# Editing an antibody Fv against the LexA repressor

The starting design is an antibody Fv modelled against LexA, the repressor of the bacterial SOS response.

Target sequence: MSKTSESKQMAVLRFIYERVNEKGYPPTVREIGEAVDLSSTSTVHGHISRLEKKGYIQKDPTKPRAIEVTPAGFEALGVETTPHQIPVLGTVTAGQPILAVQEATDYFPIPKELESFGGDLFMLTIRGESMINIGIMNGDQVIVRRQSSADNGDIIIAMTDENEATCKRFFKEADHYRLQPENDTMAPIILNNVSVLGKVVGLYRDMLFQ

Starting design: VH: QVQLQESGPGLVKPSETLSLTCTVSGFSIKDEFWHWVRQAPGKGLEWLGVIGDDVIPNYNTPFTSRLTISVDTSKNQFSLKLSSVTAADTAVYYCAREEAWYFSHWGQGTLVTVSS VL: EIVLTQSPDFQSVTPKEKVTITCRASQSVSRLLHWYQQKPDQSPKLLIKHASTLQSGIPSRFSGSGSGTDFTLTINSLEAEDAATYYCQQSGLLTSTFGQGTKLEIK

Numbering runs sequentially along each chain. Binder residues carry the label VH or VL, and unlabelled residues belong to the target.

VH Phe33 lies against Arg146, Gln147, Ser148 and Leu197, while CDR-H2 reaches Ser148, Ser149 and the stretch around Val194. In CDR-H3, VH Trp101 meets Leu89, Phe122 and Arg146, and VH Glu98 forms a salt bridge with Arg146. CDR-L1 runs past Gln102, Ala104 and Tyr107, and the CDR-L3 leucines cover hydrophobic side chains.

All structures and effects here come from computational prediction, and none has been confirmed by experiment. Each round makes one edit to the parent sequence, meaning the best design so far, and is judged against it.

## Round 1: VH Asp53 to Glu

This CDR-H2 edit is predicted to boost binding. The aspartate touches Ser148 and Ser149. Glutamate gives up the packing and backbone hydrogen bond with Ser148 but forms a salt bridge with Lys172, probably thanks to its extra reach. VH Asp31 and VH Asp54 also gain backbone hydrogen bonds with Ser148. The edit is carried forward.

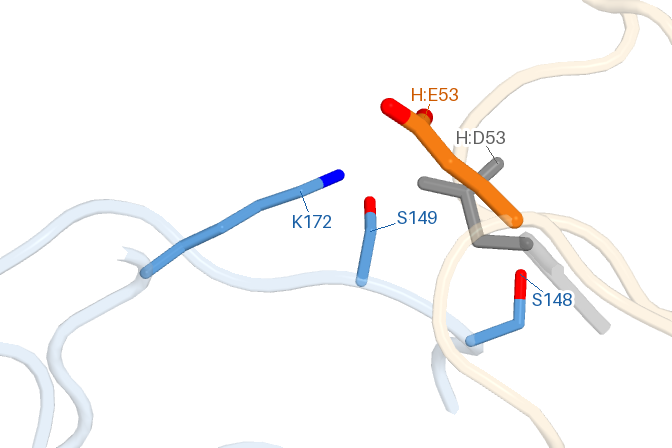
VH Asp53 to Glu, with the old side chain in gray, the new one in orange and target Ser148, Ser149 and Lys172 in blue. Throughout, dashed lines are the polar contacts of just the one model drawn; a bond that most other predictions lack is treated as absent in the text.

## Round 2: VH Phe33 to Gln

The variant is expected to be a much weaker binder. In the parent sequence, this CDR-H1 ring rests on Arg146, Gln147 and Ser148. With glutamine, the model cannot place the Fv reliably, which suggests that a flexible polar chain is a poor substitute for the broad aromatic face. Phenylalanine stays.

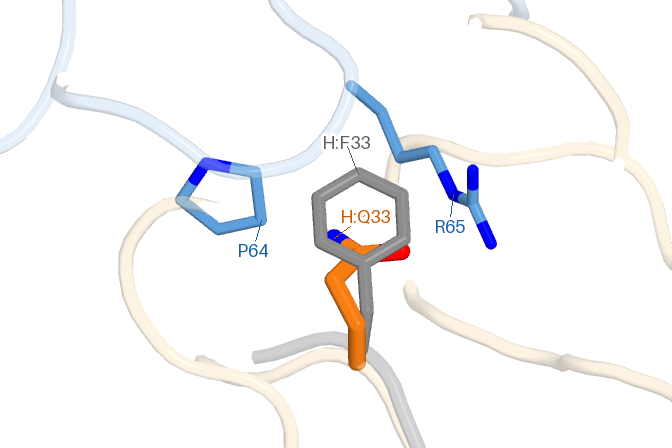
VH Phe33 to Gln, with the old binder overlaid on the new pose, near target Pro64 and Arg65.

## Round 3: VH Val55 to Trp

Computed binding goes down sharply. The CDR-H2 valine sits against Ser148, whereas the tryptophan variant has no dependable docking arrangement. The indole may be too bulky for a loop lying so close to the target. The edit is dropped.

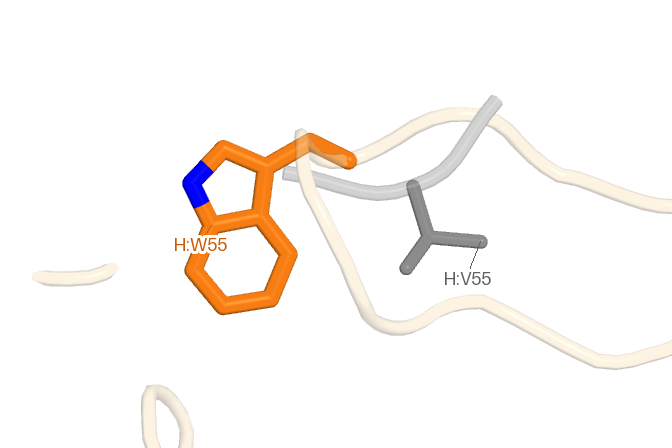
VH Val55 to Trp, with the old binder overlaid on the new pose and no target residue near enough to draw.

## Round 4: VL Leu94 to Gln

This CDR-L3 edit is predicted to be neutral. Leucine contacts Leu197, and glutamine contacts both Leu197 and Met159. Its methylene groups seem to supply comparable packing despite the polar tip. The parent sequence keeps leucine.

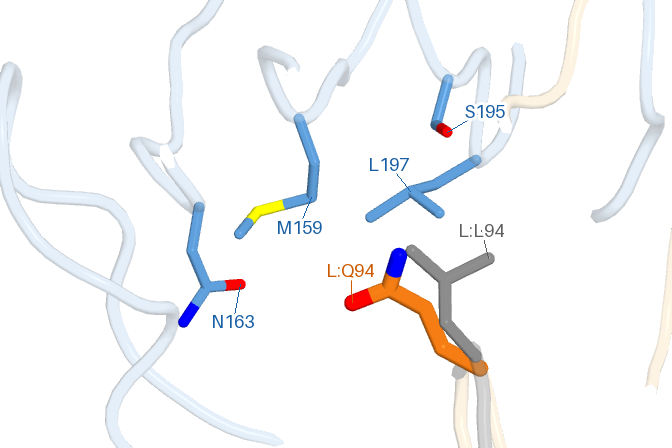
VL Leu94 to Gln, beside target Met159, Asn163, Ser195 and Leu197.

## Round 5: VL Gly92 to Ser

By the model, this variant is far less likely to bind. Either residue only grazes Arg146, so the local contacts do not explain the drop. Elsewhere, VH Asp54 loses its hold on Tyr177 and VL Ser67 its hydrogen bond to Tyr107, although VL Leu93 gains contact with Leu197. Glycine, which is retained, may permit a CDR-L3 backbone shape that serine disfavors.

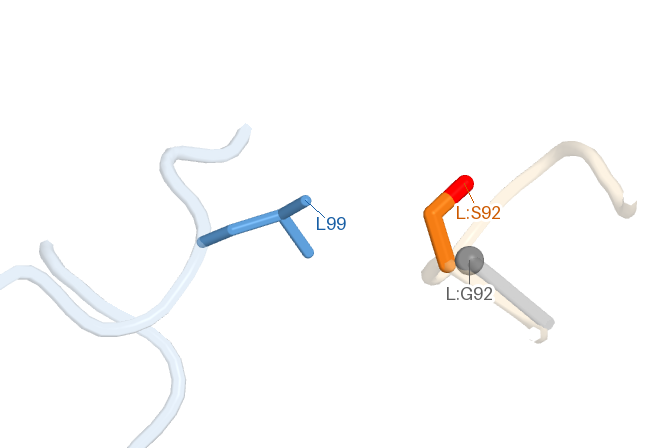
VL Gly92 to Ser, shown with target Leu99.

## Round 6: VL Ser30 to Gly

This CDR-L1 edit is predicted to be beneficial. Serine's hydrogen bond to Tyr107 gives way to a backbone-to-backbone bond with Ala104, and nearby VL Ser28 gains contacts with Glu103 and Ala104. Removing the side chain plausibly lets the loop settle against the target backbone, outweighing lost contacts from VL Leu32 to Leu89 and from VL Ser67 to Tyr107. Glycine joins the parent sequence.

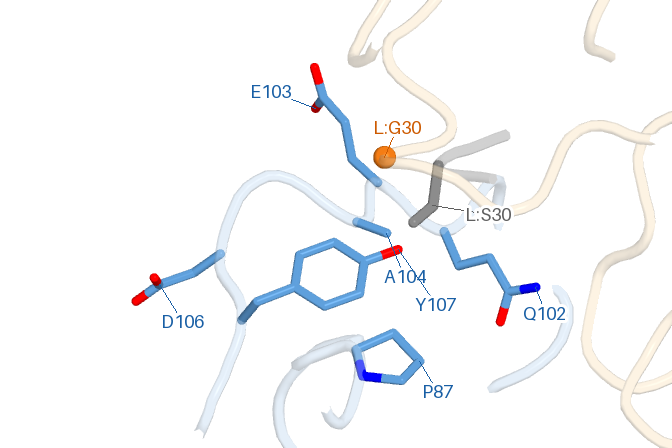
VL Ser30 to Gly, among target residues including Glu103, Ala104 and Tyr107.

## Round 7: VH Glu98 to Val

Computed binding goes up. The CDR-H3 glutamate forms a salt bridge with Arg146, which valine hardly reaches. Other contacts shift too: VH Lys30 gains a hydrogen bond to Ser149 and VL Leu93 a backbone bond to Gln102, while VL contacts with Glu80 and Thr82 disappear. One possible reading is that the salt bridge does not repay the cost of stripping water from the carboxylate. Valine is carried forward.

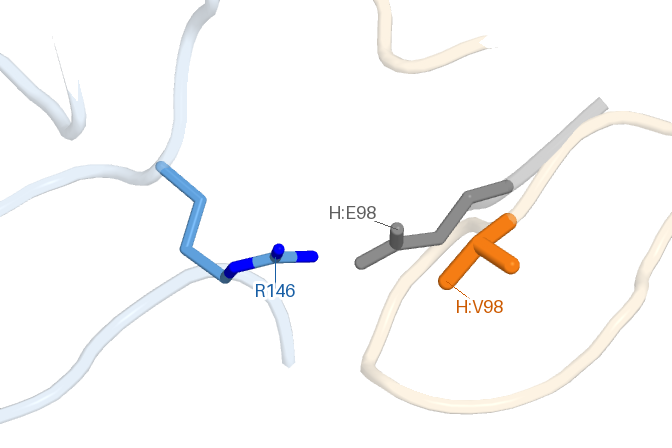
VH Glu98 to Val, shown with target Arg146.

## Round 8: VH Asp54 to Gln

Predicted binding is about the same. The CDR-H2 aspartate forms a salt bridge with Lys172 and a hydrogen bond to Tyr177. Glutamine instead touches Phe170 and bonds to the backbone of Ala150, and VH Glu53 also loses its bridge to Lys172. The backbone bonds to Ser148 and Val196 persist and may matter more than the charge. Aspartate stays.

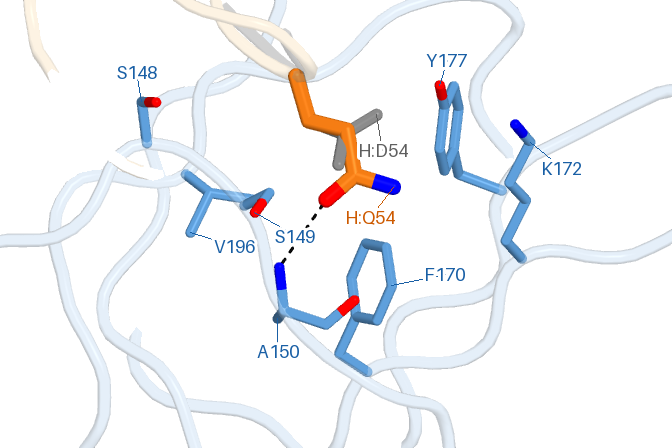
VH Asp54 to Gln, among target residues including Ala150, Phe170, Lys172 and Tyr177.

## Round 9: VH Asp54 to Ile

This edit is also predicted to be neutral. Isoleucine keeps the same backbone bonds and adds packing against Phe170 and Val194. That hydrophobic contact may offset the lost polar interactions, including the salt bridges to Lys172. The parent sequence is unchanged.

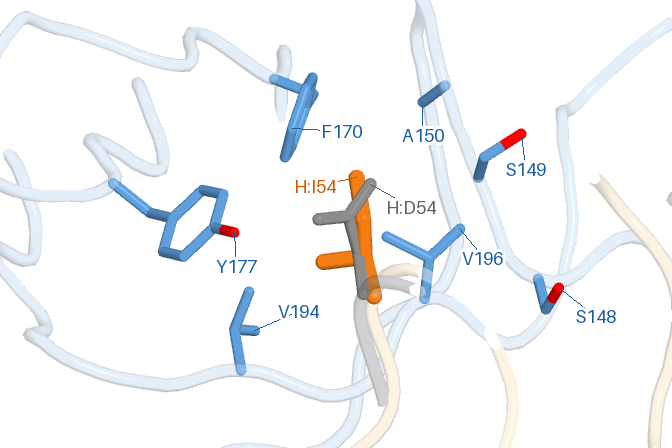
VH Asp54 to Ile, with the old binder overlaid on the new pose, near target Phe170, Tyr177, Val194 and Val196.

## Round 10: VH Ile56 to Gly

The edit is predicted to diminish binding. This CDR-H2 isoleucine lies against Asp161, Asn193 and Val194, while its backbone bonds to Val194 and Ser195. Glycine preserves those bonds but loses the packing, so the side chain appears to make its own contribution. Isoleucine is retained.

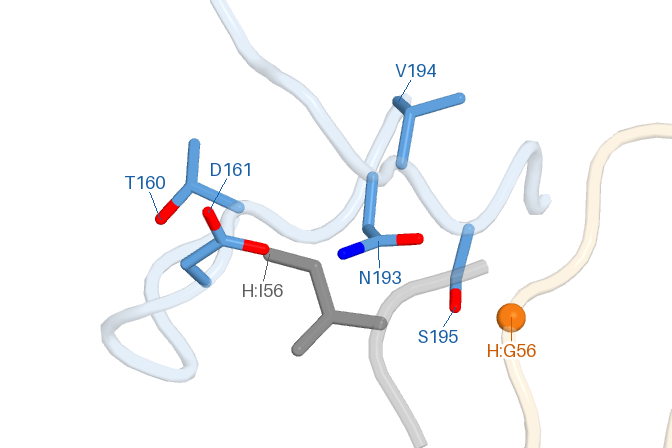
VH Ile56 to Gly, beside target Thr160, Asp161, Asn193, Val194 and Ser195.

## Round 11: VL Gln27 to Arg

By the model, the variant is about as likely to bind as the parent sequence. The CDR-L1 glutamine only brushes Glu103. Arginine rests against it without forming a salt bridge, so bringing opposite charges together seems to earn little here. The edit is not kept.

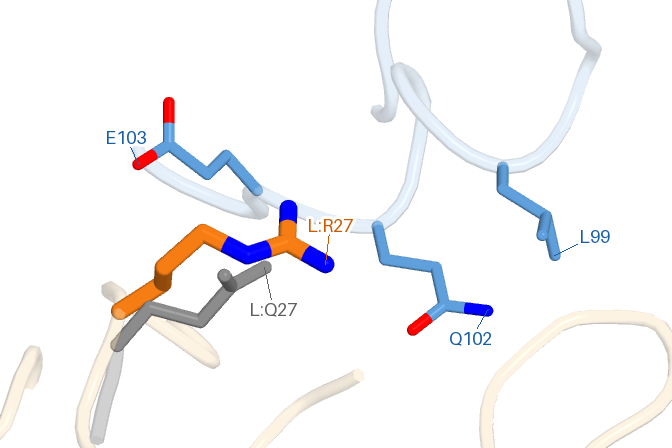
VL Gln27 to Arg, near target Leu99, Gln102 and Glu103.

## Round 12: VL Arg31 to Lys

Computed binding holds roughly steady. Lysine keeps the backbone hydrogen bond from CDR-L1 to Tyr107, but loses arginine's packing on that residue and its hydrogen bond to Gln85. Those side-chain contacts therefore look dispensable. Arginine stays.

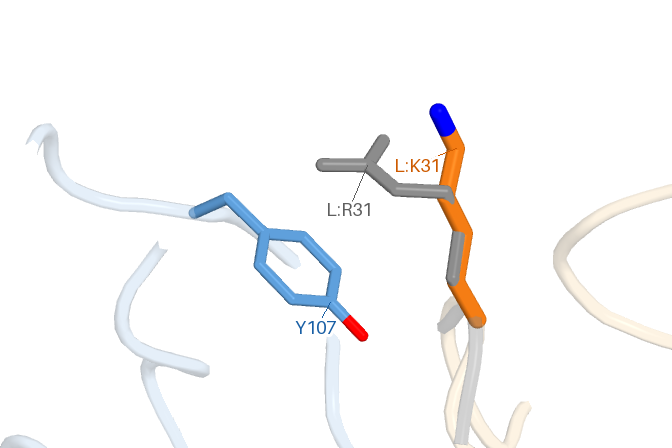
VL Arg31 to Lys, with the old binder overlaid on the new pose, beside target Tyr107.

## Round 13: VH Trp101 to Gln

This edit is predicted to be strongly deleterious. The CDR-H3 tryptophan nestles against Pro87, Leu89, Phe122 and Arg146 and donates a hydrogen bond to the backbone of Gly119. Glutamine makes no consistent contact with the target. This largely hydrophobic patch probably needs the size and flat surface of the indole, which is retained.

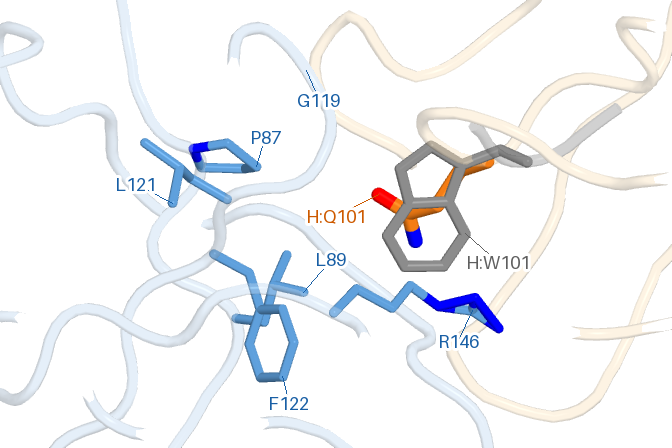
VH Trp101 to Gln, among target Pro87, Leu89, Gly119, Leu121, Phe122 and Arg146.

## Round 14: VH Ile56 to Pro

The variant is expected to be a far weaker binder. Proline touches only Ser195, losing both isoleucine's packing and its backbone bonds to Val194 and Ser195. Proline has no amide hydrogen to donate and restricts the backbone, which may explain why it fares worse than glycine, where those bonds survive. The edit is dropped.

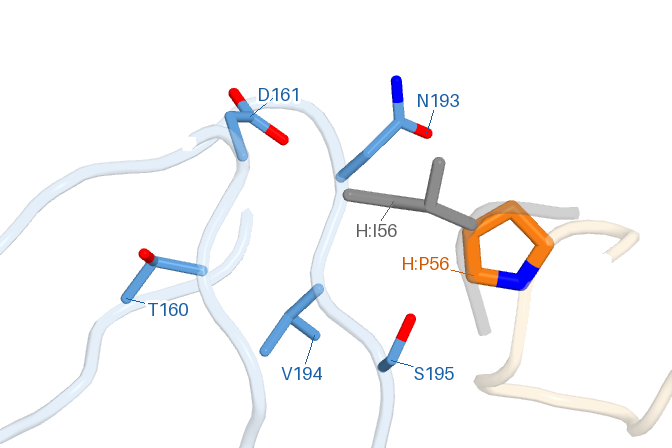
VH Ile56 to Pro, beside target Thr160, Asp161, Asn193, Val194 and Ser195.

## Round 15: VH Ala100 to Leu

Computed binding goes down. The CDR-H3 alanine sits against Gly119 and makes a backbone hydrogen bond to Asp120. Leucine touches both residues but loses the bond, perhaps because its bulk holds the loop away. Alanine stays.

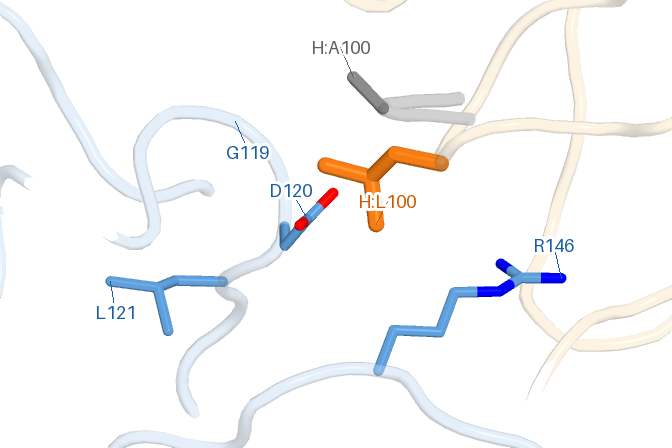
VH Ala100 to Leu, near target Gly119, Asp120, Leu121 and Arg146.

## Round 16: VL Ser28 to Arg

This CDR-L1 edit is predicted to be neutral. Serine contacts Glu103 and bonds to the backbone of Ala104. Arginine loses the Glu103 contact but bonds to Ala104 through its own backbone, apparently an even trade. The parent sequence keeps serine.

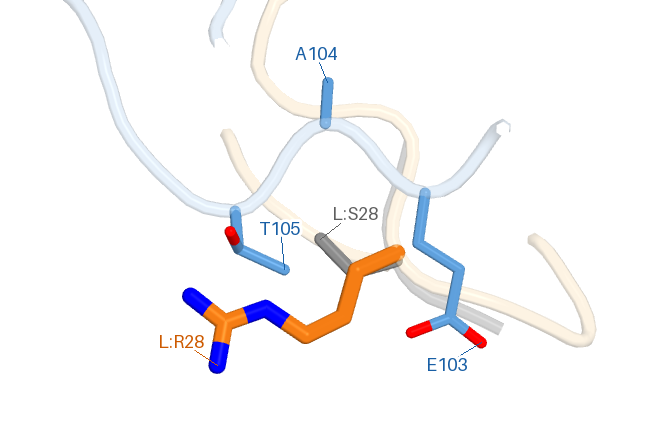
VL Ser28 to Arg, beside target Glu103, Ala104 and Thr105.

## Round 17: VH Asp54 to Glu

Predicted binding is essentially unchanged. Glutamate reproduces aspartate's backbone bonds, its salt bridge with Lys172 and its hydrogen bond to Tyr177, though VH Glu53 loses its own bridge and VH Ile56 its backbone bond to Val194. As with glutamine and isoleucine, the preserved backbone pairing at the edited position may account for the tolerance. Aspartate is retained.

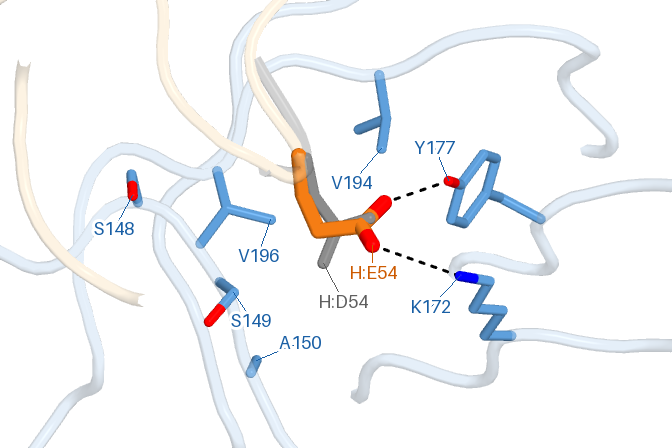
VH Asp54 to Glu, among target residues including Ser148, Lys172, Tyr177 and Val196.

## The final design: VH Asp53 to Glu, VL Ser30 to Gly and VH Glu98 to Val

The best design in the series combines these three edits. It is expected to be a much stronger binder than the starting design, and its interface is predicted with confidence.

Final design: VH: QVQLQESGPGLVKPSETLSLTCTVSGFSIKDEFWHWVRQAPGKGLEWLGVIGEDVIPNYNTPFTSRLTISVDTSKNQFSLKLSSVTAADTAVYYCARVEAWYFSHWGQGTLVTVSS VL: EIVLTQSPDFQSVTPKEKVTITCRASQSVGRLLHWYQQKPDQSPKLLIKHASTLQSGIPSRFSGSGSGTDFTLTINSLEAEDAATYYCQQSGLLTSTFGQGTKLEIK

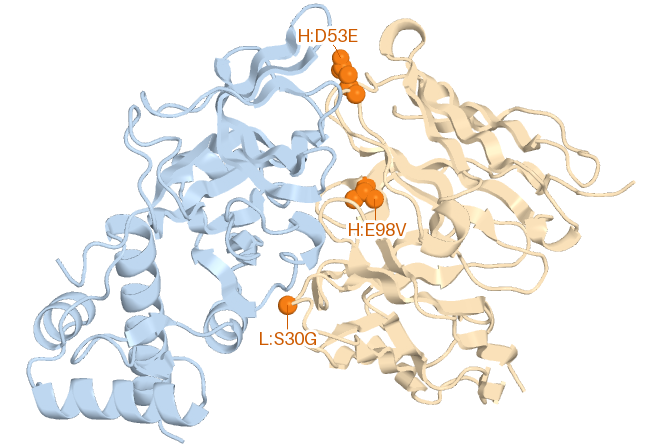
The final complex, with the target in pale blue, the binder in pale orange and the side chains that differ from the start as orange spheres.

## What this target wants from a binder

The predictions favor aromatic anchors around Arg146: VH Trp101 on the patch formed by Pro87, Leu89 and Phe122, and VH Phe33 along Arg146 to Ser148. Glutamine at either position is very costly. At VH position 98, valine is preferred to glutamate despite the available salt bridge.

They also favor close backbone pairing. CDR-H2 does best with VH Glu53, which can reach Lys172, and VH Ile56, which supplies both packing and backbone bonds around Val194. CDR-L1 benefits from VL Gly30 next to Ala104. VH position 54 accepts acidic, amide or branched hydrophobic side chains, and VL positions 27, 28, 31 and 94 each tolerate the one alternative tried, without gain.

The models argue against adding bulk at VH Val55, VH Ala100 or VL Gly92, and against glycine or especially proline at VH position 56. Overall, they favor large rings at the anchors and compact side chains where the loops must fit closely.